How does a small helical protein hold on to a surface that mixes hydrocarbon, charged side chains and exposed backbone? Covering nonpolar groups releases water, but any polar group buried along with them needs a new partner. That is the problem posed by this site on the two-component sensor kinase SsrB from Myroides.

The target sequence: MVHIAILEEKELVRLGIKTIAEQVAQEEIVWYDLQTVQDIRMFLKKNSSGYVFFNPTTYQLLQQVDVIYELKNTYERSIWVMWLEELPEIWLKKMLHMKSVHGFNLLQQKDSLQEIKKGLTTVWRRENYIAACVQEVFNSYKTTAFKVDQILTNAEREILKEIATGKMTKEIAADRNISIHTVITHRKNIFKKLEVNSVHDATRYAIRAGIITVNDYYI

The starting design, a 92-residue minibinder: GEEEREFEIQDAIDSFQARMMMAIYKVHKKYMPGEELTPEQKDALSKLESKFTKRFAKILKKVPPEEFDKKMNEFVKQFEDTVEFFFEKLNQ

The two are predicted to dock like this:
């Protein structure tokens, strides 16, 4: 008997998830329709090896990313399945920062029924599953973010972020309480390390590395 | 001098180019989340960036440095509106 918590507020989607999961399950499933991270905590206290299926965009779960990671780390035998239309940027950034996707299974609602069933079968084997289109997004950002972390100092990363948001050299100098000459020197060092020769290319690099996002564009 | 002005003009152009790329990134994610641009679409946007850069550079030569921020904001807005229209046509 398998205990599965599900957090999805759209009733038809919730029923669809349950139906598909039951079609590929090897055991009887006991479903728990939950709404909050506190509900998940109570569920995991009783079912420490249970499954948690959640849509990260419902029940204000986008604001609970850190709590969800805490619960996953506390209940190491629990299995977590994200039910996605698109991976939200806040989750992408958190996963890249943590350098860990392990323990989160990422199912894509737009995939065919056959692909979703394959994903669930992988999850039942306690193996990690990431839908191909989601994996492609991770691979692009992970490769670039890893290179930035190895090449740039923390100070250089901060200055690259400011350059990429469109701050002029004197604005950067004023904001950081350093000379314009020092900013120019940092910029030269950053460009050399990234092997770029323009602000345009440096900005493209920063976007691909996940240093800046749409939210950073709006101050 | 003249060297300081040339630096200020180039610094403003660099800033404008960064802001143009951020505008494309924002609008792309709004209209085509999770989708890659085709090479033809990338080329069209690159040509648009080049056109706006040339126009912005010409204006910077005609105005004093204290007006650079105002002109940049105007040009970024015009560019963003143009990029918005570009992506809207792709959805038709």
């Amino acid at each position: 008997m398998v205990h599965i918590a599900i957090l999805e507020e759209k009733e038809l989607v919730r029923l669809g998830i349950k139906t598909i999961a039951e079609q590929v399950a090897q055991e009887e499933i006991v479903w728990y329709d939950l709404q909050t991270v506190q509900d998940i905590r109570m569920f995991l206290k009783k079912n420490s090896s249970g499954y948690v299926f959640f849509n990260p965009t419902t029940y204000q779960l986008l604001q609970q990313v850190d709590v969800i990671y805490e619960l996953k780390n506390t209940y190491e035998r629990s299995i977590w399945v994200m039910w996605l239309e698109e991976l939200p940027e806040i989750w992408l950034k958190k996963m890249l920062h943590m350098k860990s996707v392990h323990g989160f299974n990422l199912l894509q609602q737009k995939d065919s029924l056959q692909e979703i069933k394959k994903g669930l079968t992988t999850v039942w084997r306690r193996e990690n599953y990431i839908a191909a289109c989601v994996q492609e997004v991770f691979n692009s950002y992970k490769t670039t973010a890893f290179k930035v972390d190895q090449i740039l100092t923390n100070a250089e990363r901060e200055i690259l972020k400011e350059i990429a948001t469109g701050k002029m050299t004197k604005e950067i100098a004023a904001d950081r309480n350093i000379s314009i000459h020092t900013v120019i020197t940092h910029r030269k060092n950053i460009f050399k390390k990234l092997e770029v020769n323009s602000v345009h290319d440096a900005t493209r690099y920063a976007i691909r590395a996940g240093i800046i996002t749409v939210n950073d564009y709006y101050i | 001098g003249e060297e300081e002005r040339e630096f200020e003009i180039q610094d403003a152009i660099d800033s404008f180019q960064a802001r143009m790329m951020m505008a494309i990134y924002k609008v792309h994610k709004k209209y085509m989340p999770g989708e890659e641009l085709t090479p033809e679409q990338k080329d069209a946007l690159s040509k648009l960036e080049s056109k706006f850069t040339k126009r912005f550079a010409k204006i910077l030569k005609k105005v004093p440095p204290e007006e650079f921020d105002k002109k940049m904001n105007e040009f970024v807005k015009q560019f963003e509106d143009t990029v918005e229209f570009f992506f809207e046509k792709l959805n038709q």

Every structure here is predicted, and every verdict on binding is computed from those structures, not measured. Each trial mutates the reference, meaning the best design so far, and is compared with it.

## Trial 1: Positions 18 and 25

What happens with A18→M + Y25→R, both in the binder's first helix? The modelled interaction gets weaker, and the starting design remains the reference. Methionine reaches beyond the target's T203 to G166 and V199, but arginine only grazes target V214, where tyrosine lay against I207, T213 and V214. The pose shifts: binder R19 gains polar partners while binder M21 and M22 leave target I207. Lost nonpolar packing is a plausible cause, though either mutation could be responsible.

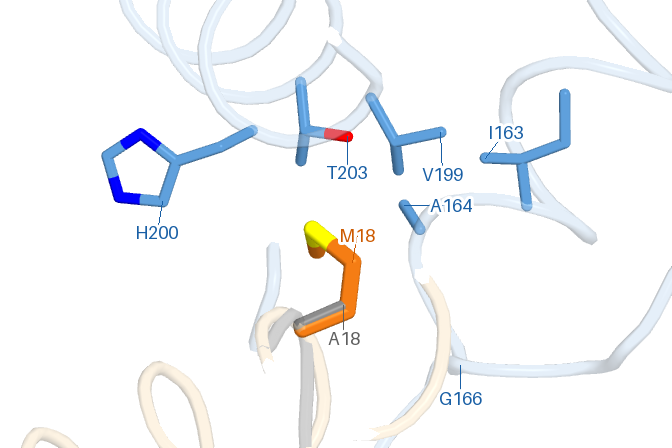
A18→M near target G166, V199 and T203, with the old binder laid onto the new pose, the old side chain gray, the new one orange and target residues blue. Here and below, any dashes link polar atoms that lie close in one sampled model; only those that persist from model to model count as bonds in the text.

## Trial 2: Positions 17 and 29

How does Q17→S + K29→H fare on the same helix? The pair is predicted to be beneficial, and it enters the reference. Glutamine had no steady partner, and serine merely brushes target H200. Histidine gives up the lysine's salt bridge to target E89 and rests on V214. An exposed salt bridge competes with water, so the trade may be favorable, but the mutations are not tested separately.

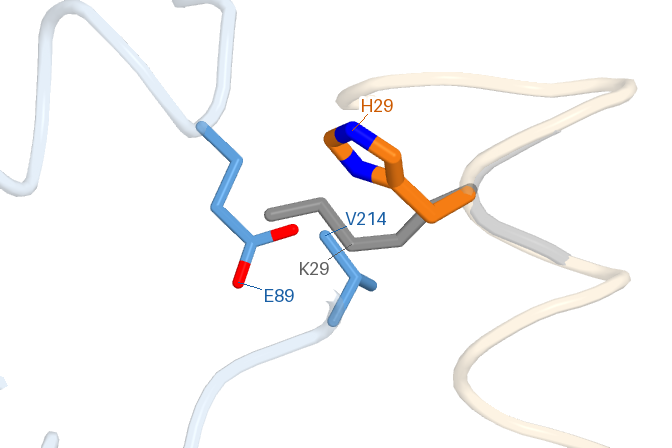
K29→H with target E89 and V214, the old binder laid onto the new pose.

## Trial 3: Position 11

What does D11→P do to the first helix? The predicted effect is strongly negative, and no reliable pose emerges. The aspartate packed against target M168 and T169, hydrogen-bonded to the backbone and side chain of T169, and formed a salt bridge with R187. Proline cannot supply those polar bonds and, lacking an amide hydrogen, may also distort the helix.

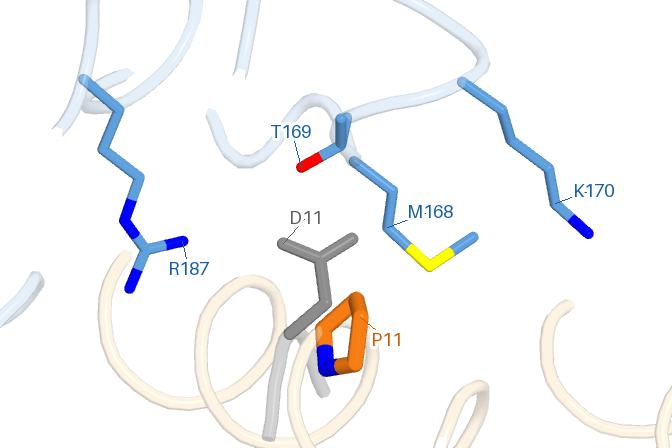
D11→P with target M168, T169 and R187.

## Trial 4: Positions 72 and 80

What about M72→I + E80→H, in the binder's third helix? The modelled interaction gets stronger, and both mutations are carried forward. Isoleucine keeps the methionine's contact with target M168. Glutamate hardly reached target Y217, whereas histidine hydrogen-bonds to it and packs against both Y217 and I219. A ring that offers a flat face and a polar nitrogen suits a tyrosine neighbor, although the isoleucine may also contribute.

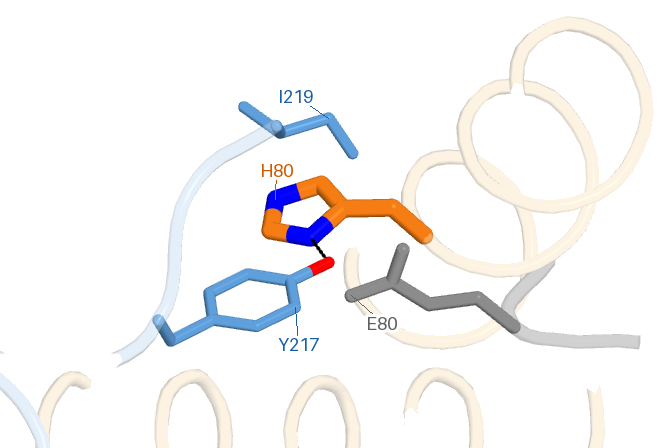
E80→H with target Y217 and I219.

## Trial 5: Position 18

How does A18→V do on its own? It is predicted to be deleterious. In the current reference the binder's alanine touches target A164, and valine adds G166, V199 and T203. Farther along the helix, however, binder A23 and K26 lose target Y217, and binder Y25 loses T213. The branched side chain may act as a wedge, gaining contact locally at its neighbors' expense.

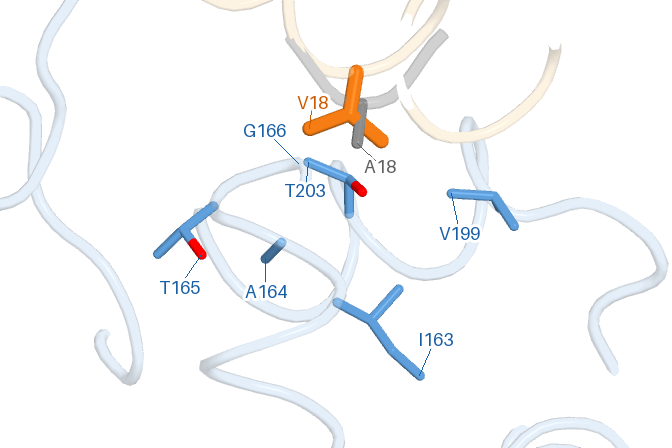
A18→V with target A164, G166, V199 and T203.

## Trial 6: Positions 14 and 36

Where does D14→F + E36→Q, one mutation in the first helix and one in a loop, leave the design? The pair is predicted to be very harmful. Phenylalanine lies against target R187 and V199 but cannot reproduce the aspartate's salt bridge with R187. Glutamine loses a marginal contact with target E86, and binder H29 comes away from target I90. The missing charge pair is the likeliest explanation, though it is not isolated.

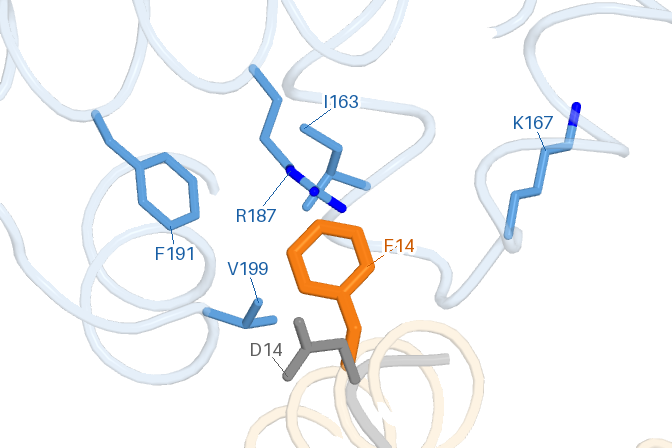
D14→F with target R187 and V199.

## Trial 7: Positions 19 and 21

What follows from R19→V + M21→H, midway along the first helix? The modelled interaction gets much weaker. Arginine packed on target G166 and hydrogen-bonded to the backbone of Y218; valine makes only glancing contacts. Methionine spread across target H200, T203, R204 and I207, and histidine keeps only H200. A rigid polar ring probably fits this stretch less well than a flexible nonpolar chain, but both losses may count.

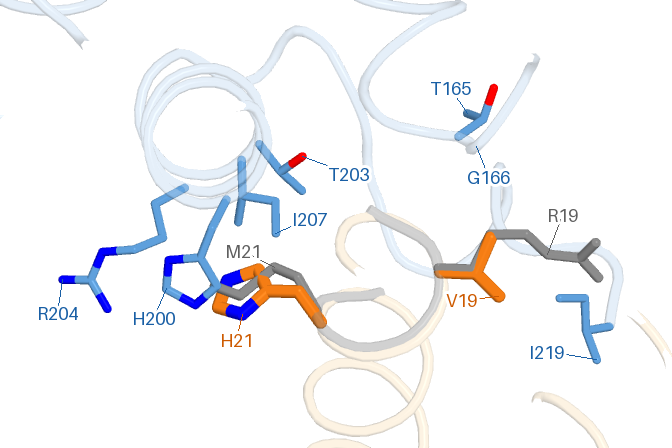
R19→V + M21→H with target G166, H200, T203, R204 and I207.

## Trial 8: Position 22

And M22→K, which exchanges one long side chain for another? The predicted effect is negative. Lysine keeps target I212 and Y217 and hydrogen-bonds to the backbone of T165, but gives up T203 and I207. Binder A18 picks up T203, while binder A23 and Y25 lose contacts, including Y25's hydrogen bond to target K93. The new bond apparently does not repay putting a charge into a largely nonpolar patch.

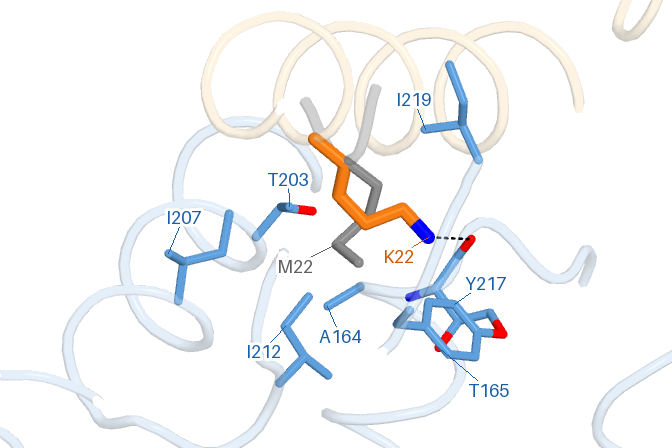
M22→K with target T165, T203, I207, I212 and Y217.

## Trial 9: Positions 14 and 19

What is the result of D14→A + R19→Y? Together they are predicted to be harmful. Alanine still touches target V199 and tyrosine still covers G166, but the salt bridge to R187 and the hydrogen bond to the Y218 backbone are gone. Binder Y25 also loses its bond to target K93. Packing alone seems a poor substitute for these polar links, though their separate shares are unknown.

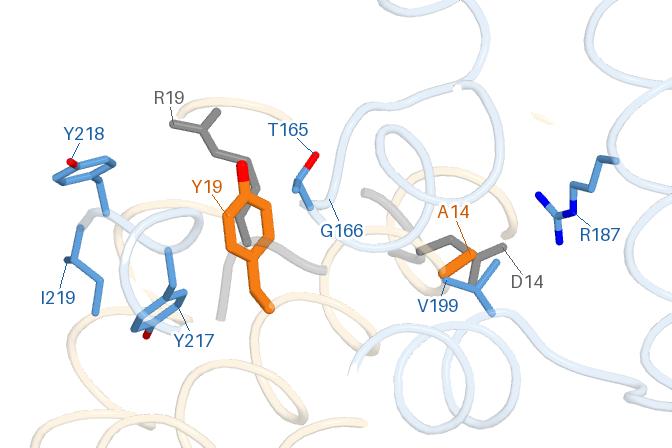
D14→A + R19→Y with target G166, R187, V199 and Y218.

## Trial 10: Position 15

How does the first helix respond to S15→E? The mutation is predicted to be severely deleterious. Serine hydrogen-bonded to the backbone of target G166. Glutamate lies against G166 and M168 without that bond and brings its negative charge close to target E171. Extra bulk, the lost bond and repulsion could all contribute.

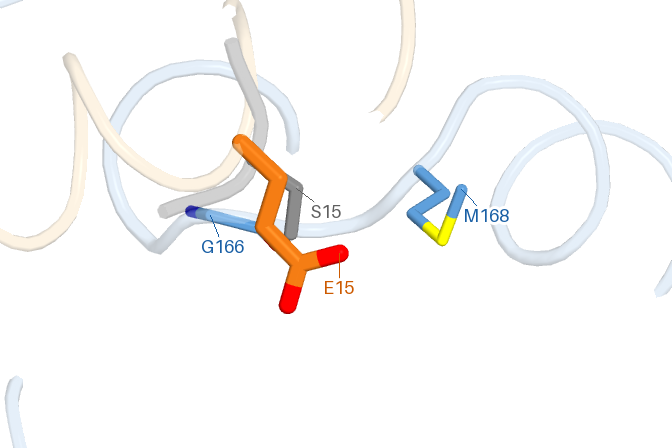
S15→E with target G166 and M168.

## Trial 11: Positions 15 and 19

What if the mutations are S15→H + R19→V? The predicted effect is sharply negative, and the binder cannot be placed with confidence. The original residues both met target G166, and the arginine also bonded to the Y218 backbone. With no dependable pose the cause stays uncertain, although histidine, like glutamate, may be too large for the serine's place.

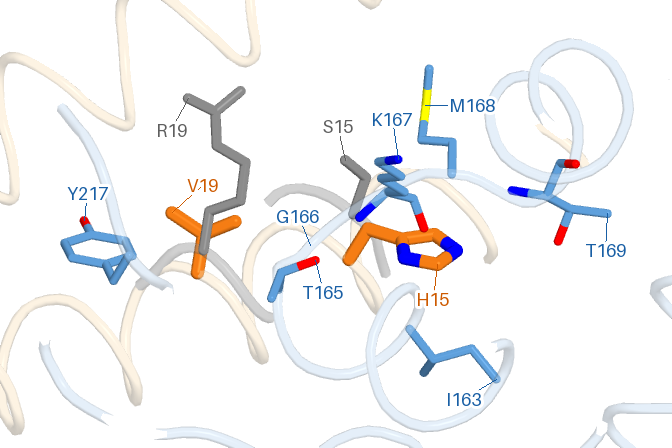
S15→H + R19→V with target T165, G166 and M168.

## Trial 12: Positions 23 and 49

What comes of A23→W + E49→D, in the first and second helices? The modelled interaction becomes far weaker. Tryptophan adds target I219 to the alanine's contact with Y217, while aspartate, a carbon shorter than glutamate, loses the hydrogen bond to target H200. Binder R19 swaps packing on target G166 for a backbone bond, and binder Y25 loses target K93 and T213. Crowding, insufficient reach or both could explain the result.

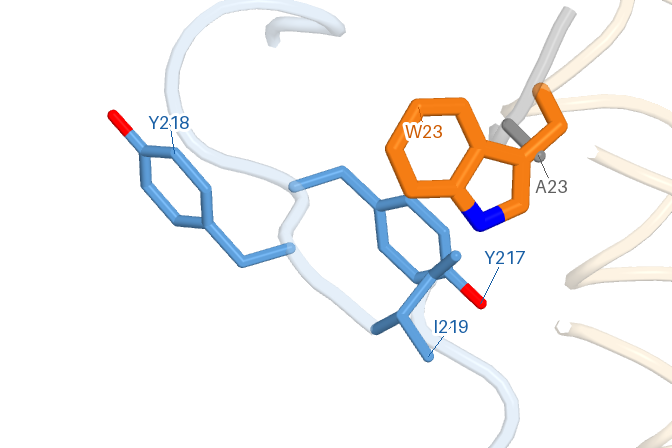
A23→W with target Y217 and I219.

## Trial 13: Position 26

What does K26→Y bring to the first helix? It is predicted to be helpful, and the reference takes it on. Lysine touched target V214 and Y217, whereas tyrosine packs on Y217 alone, so the contacts by themselves do not explain the gain. Perhaps one aromatic ring sits against another better than a flexible, charged chain does.

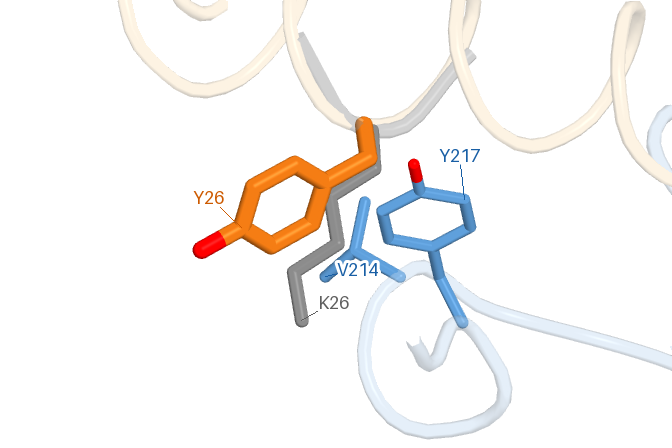
K26→Y with target V214 and Y217.

## Trial 14: Positions 11 and 80

How does D11→V + H80→I compare? The pair is predicted to be highly deleterious. Valine keeps target M168 but loses the aspartate's hydrogen bonds to T169, and binder F7 leaves T169 too. Isoleucine keeps target I219 but loses the histidine's packing and hydrogen bond with Y217. Both substitutions remove a polar partner, and either may account for much of the drop.

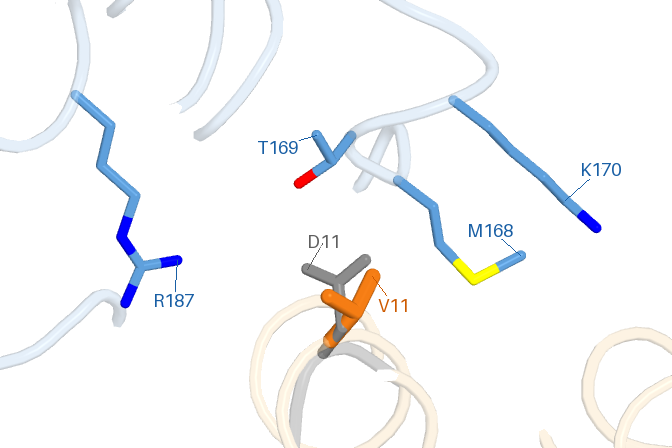
D11→V with target M168, T169 and R187.

## Trial 15: Positions 14 and 80

And what of D14→F + H80→L? The predicted effect is heavily negative. Phenylalanine again trades the salt bridge with target R187 for packing, and leucine holds target I219 but not Y217. Binder M21 also loses target R204. The pattern suggests that hydrocarbon cannot do the work of these polar side chains, though neither mutation is tested alone.

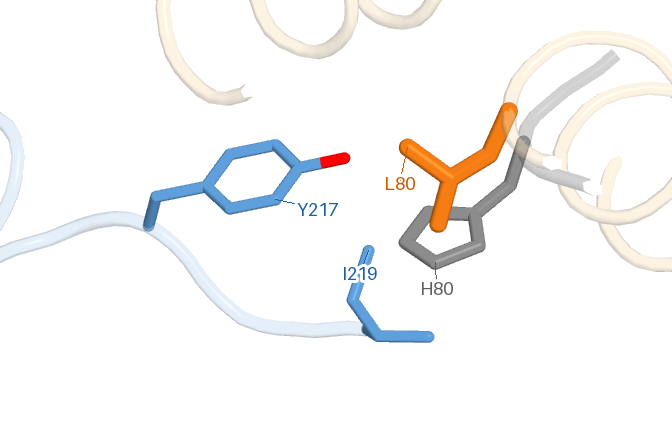
H80→L with target Y217 and I219.

## The design and its target

The best design overall carries Q17→S + K26→Y + K29→H + M72→I + E80→H. Its modelled interaction is far stronger than that of the starting design, and its interface is predicted with confidence.

Its sequence: GEEEREFEIQDAIDSFSARMMMAIYYVHHKYMPGEELTPEQKDALSKLESKFTKRFAKILKKVPPEEFDKKINEFVKQFHDTVEFFFEKLNQ

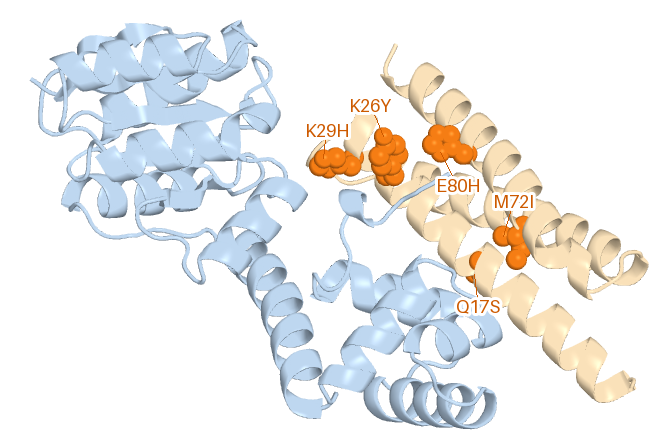
The whole final complex, with the target pale blue, the binder pale orange and side chains that differ from the start as orange spheres.

So what does this target want? The predictions favor a first helix with polar anchors followed by a nonpolar face. The binder's anchors are D11, bonded to target T169; D14, paired with target R187; a small S15 against the backbone of target G166; and a long R19 reaching the backbone of target Y218. Binder M21, M22 and Y25 then cover the region around target I207, with a small alanine favored at binder position 18.

Target Y217 appears to suit rings: tyrosine at binder position 26 and a hydrogen-bonding histidine at 80. Binder H29 on target V214 and binder E49 bonded to target H200 complete the favored arrangement, though the evidence for these two, as for positions 14, 19, 21, 25 and 80, comes from paired mutations.

The predictions argue against proline at binder position 11, larger side chains at 15 and 18, a charge at 22, and exchanging polar anchors for hydrocarbon. They also warn against judging a side chain by its new contacts alone, since the rest of the binder may lose more than that residue gains.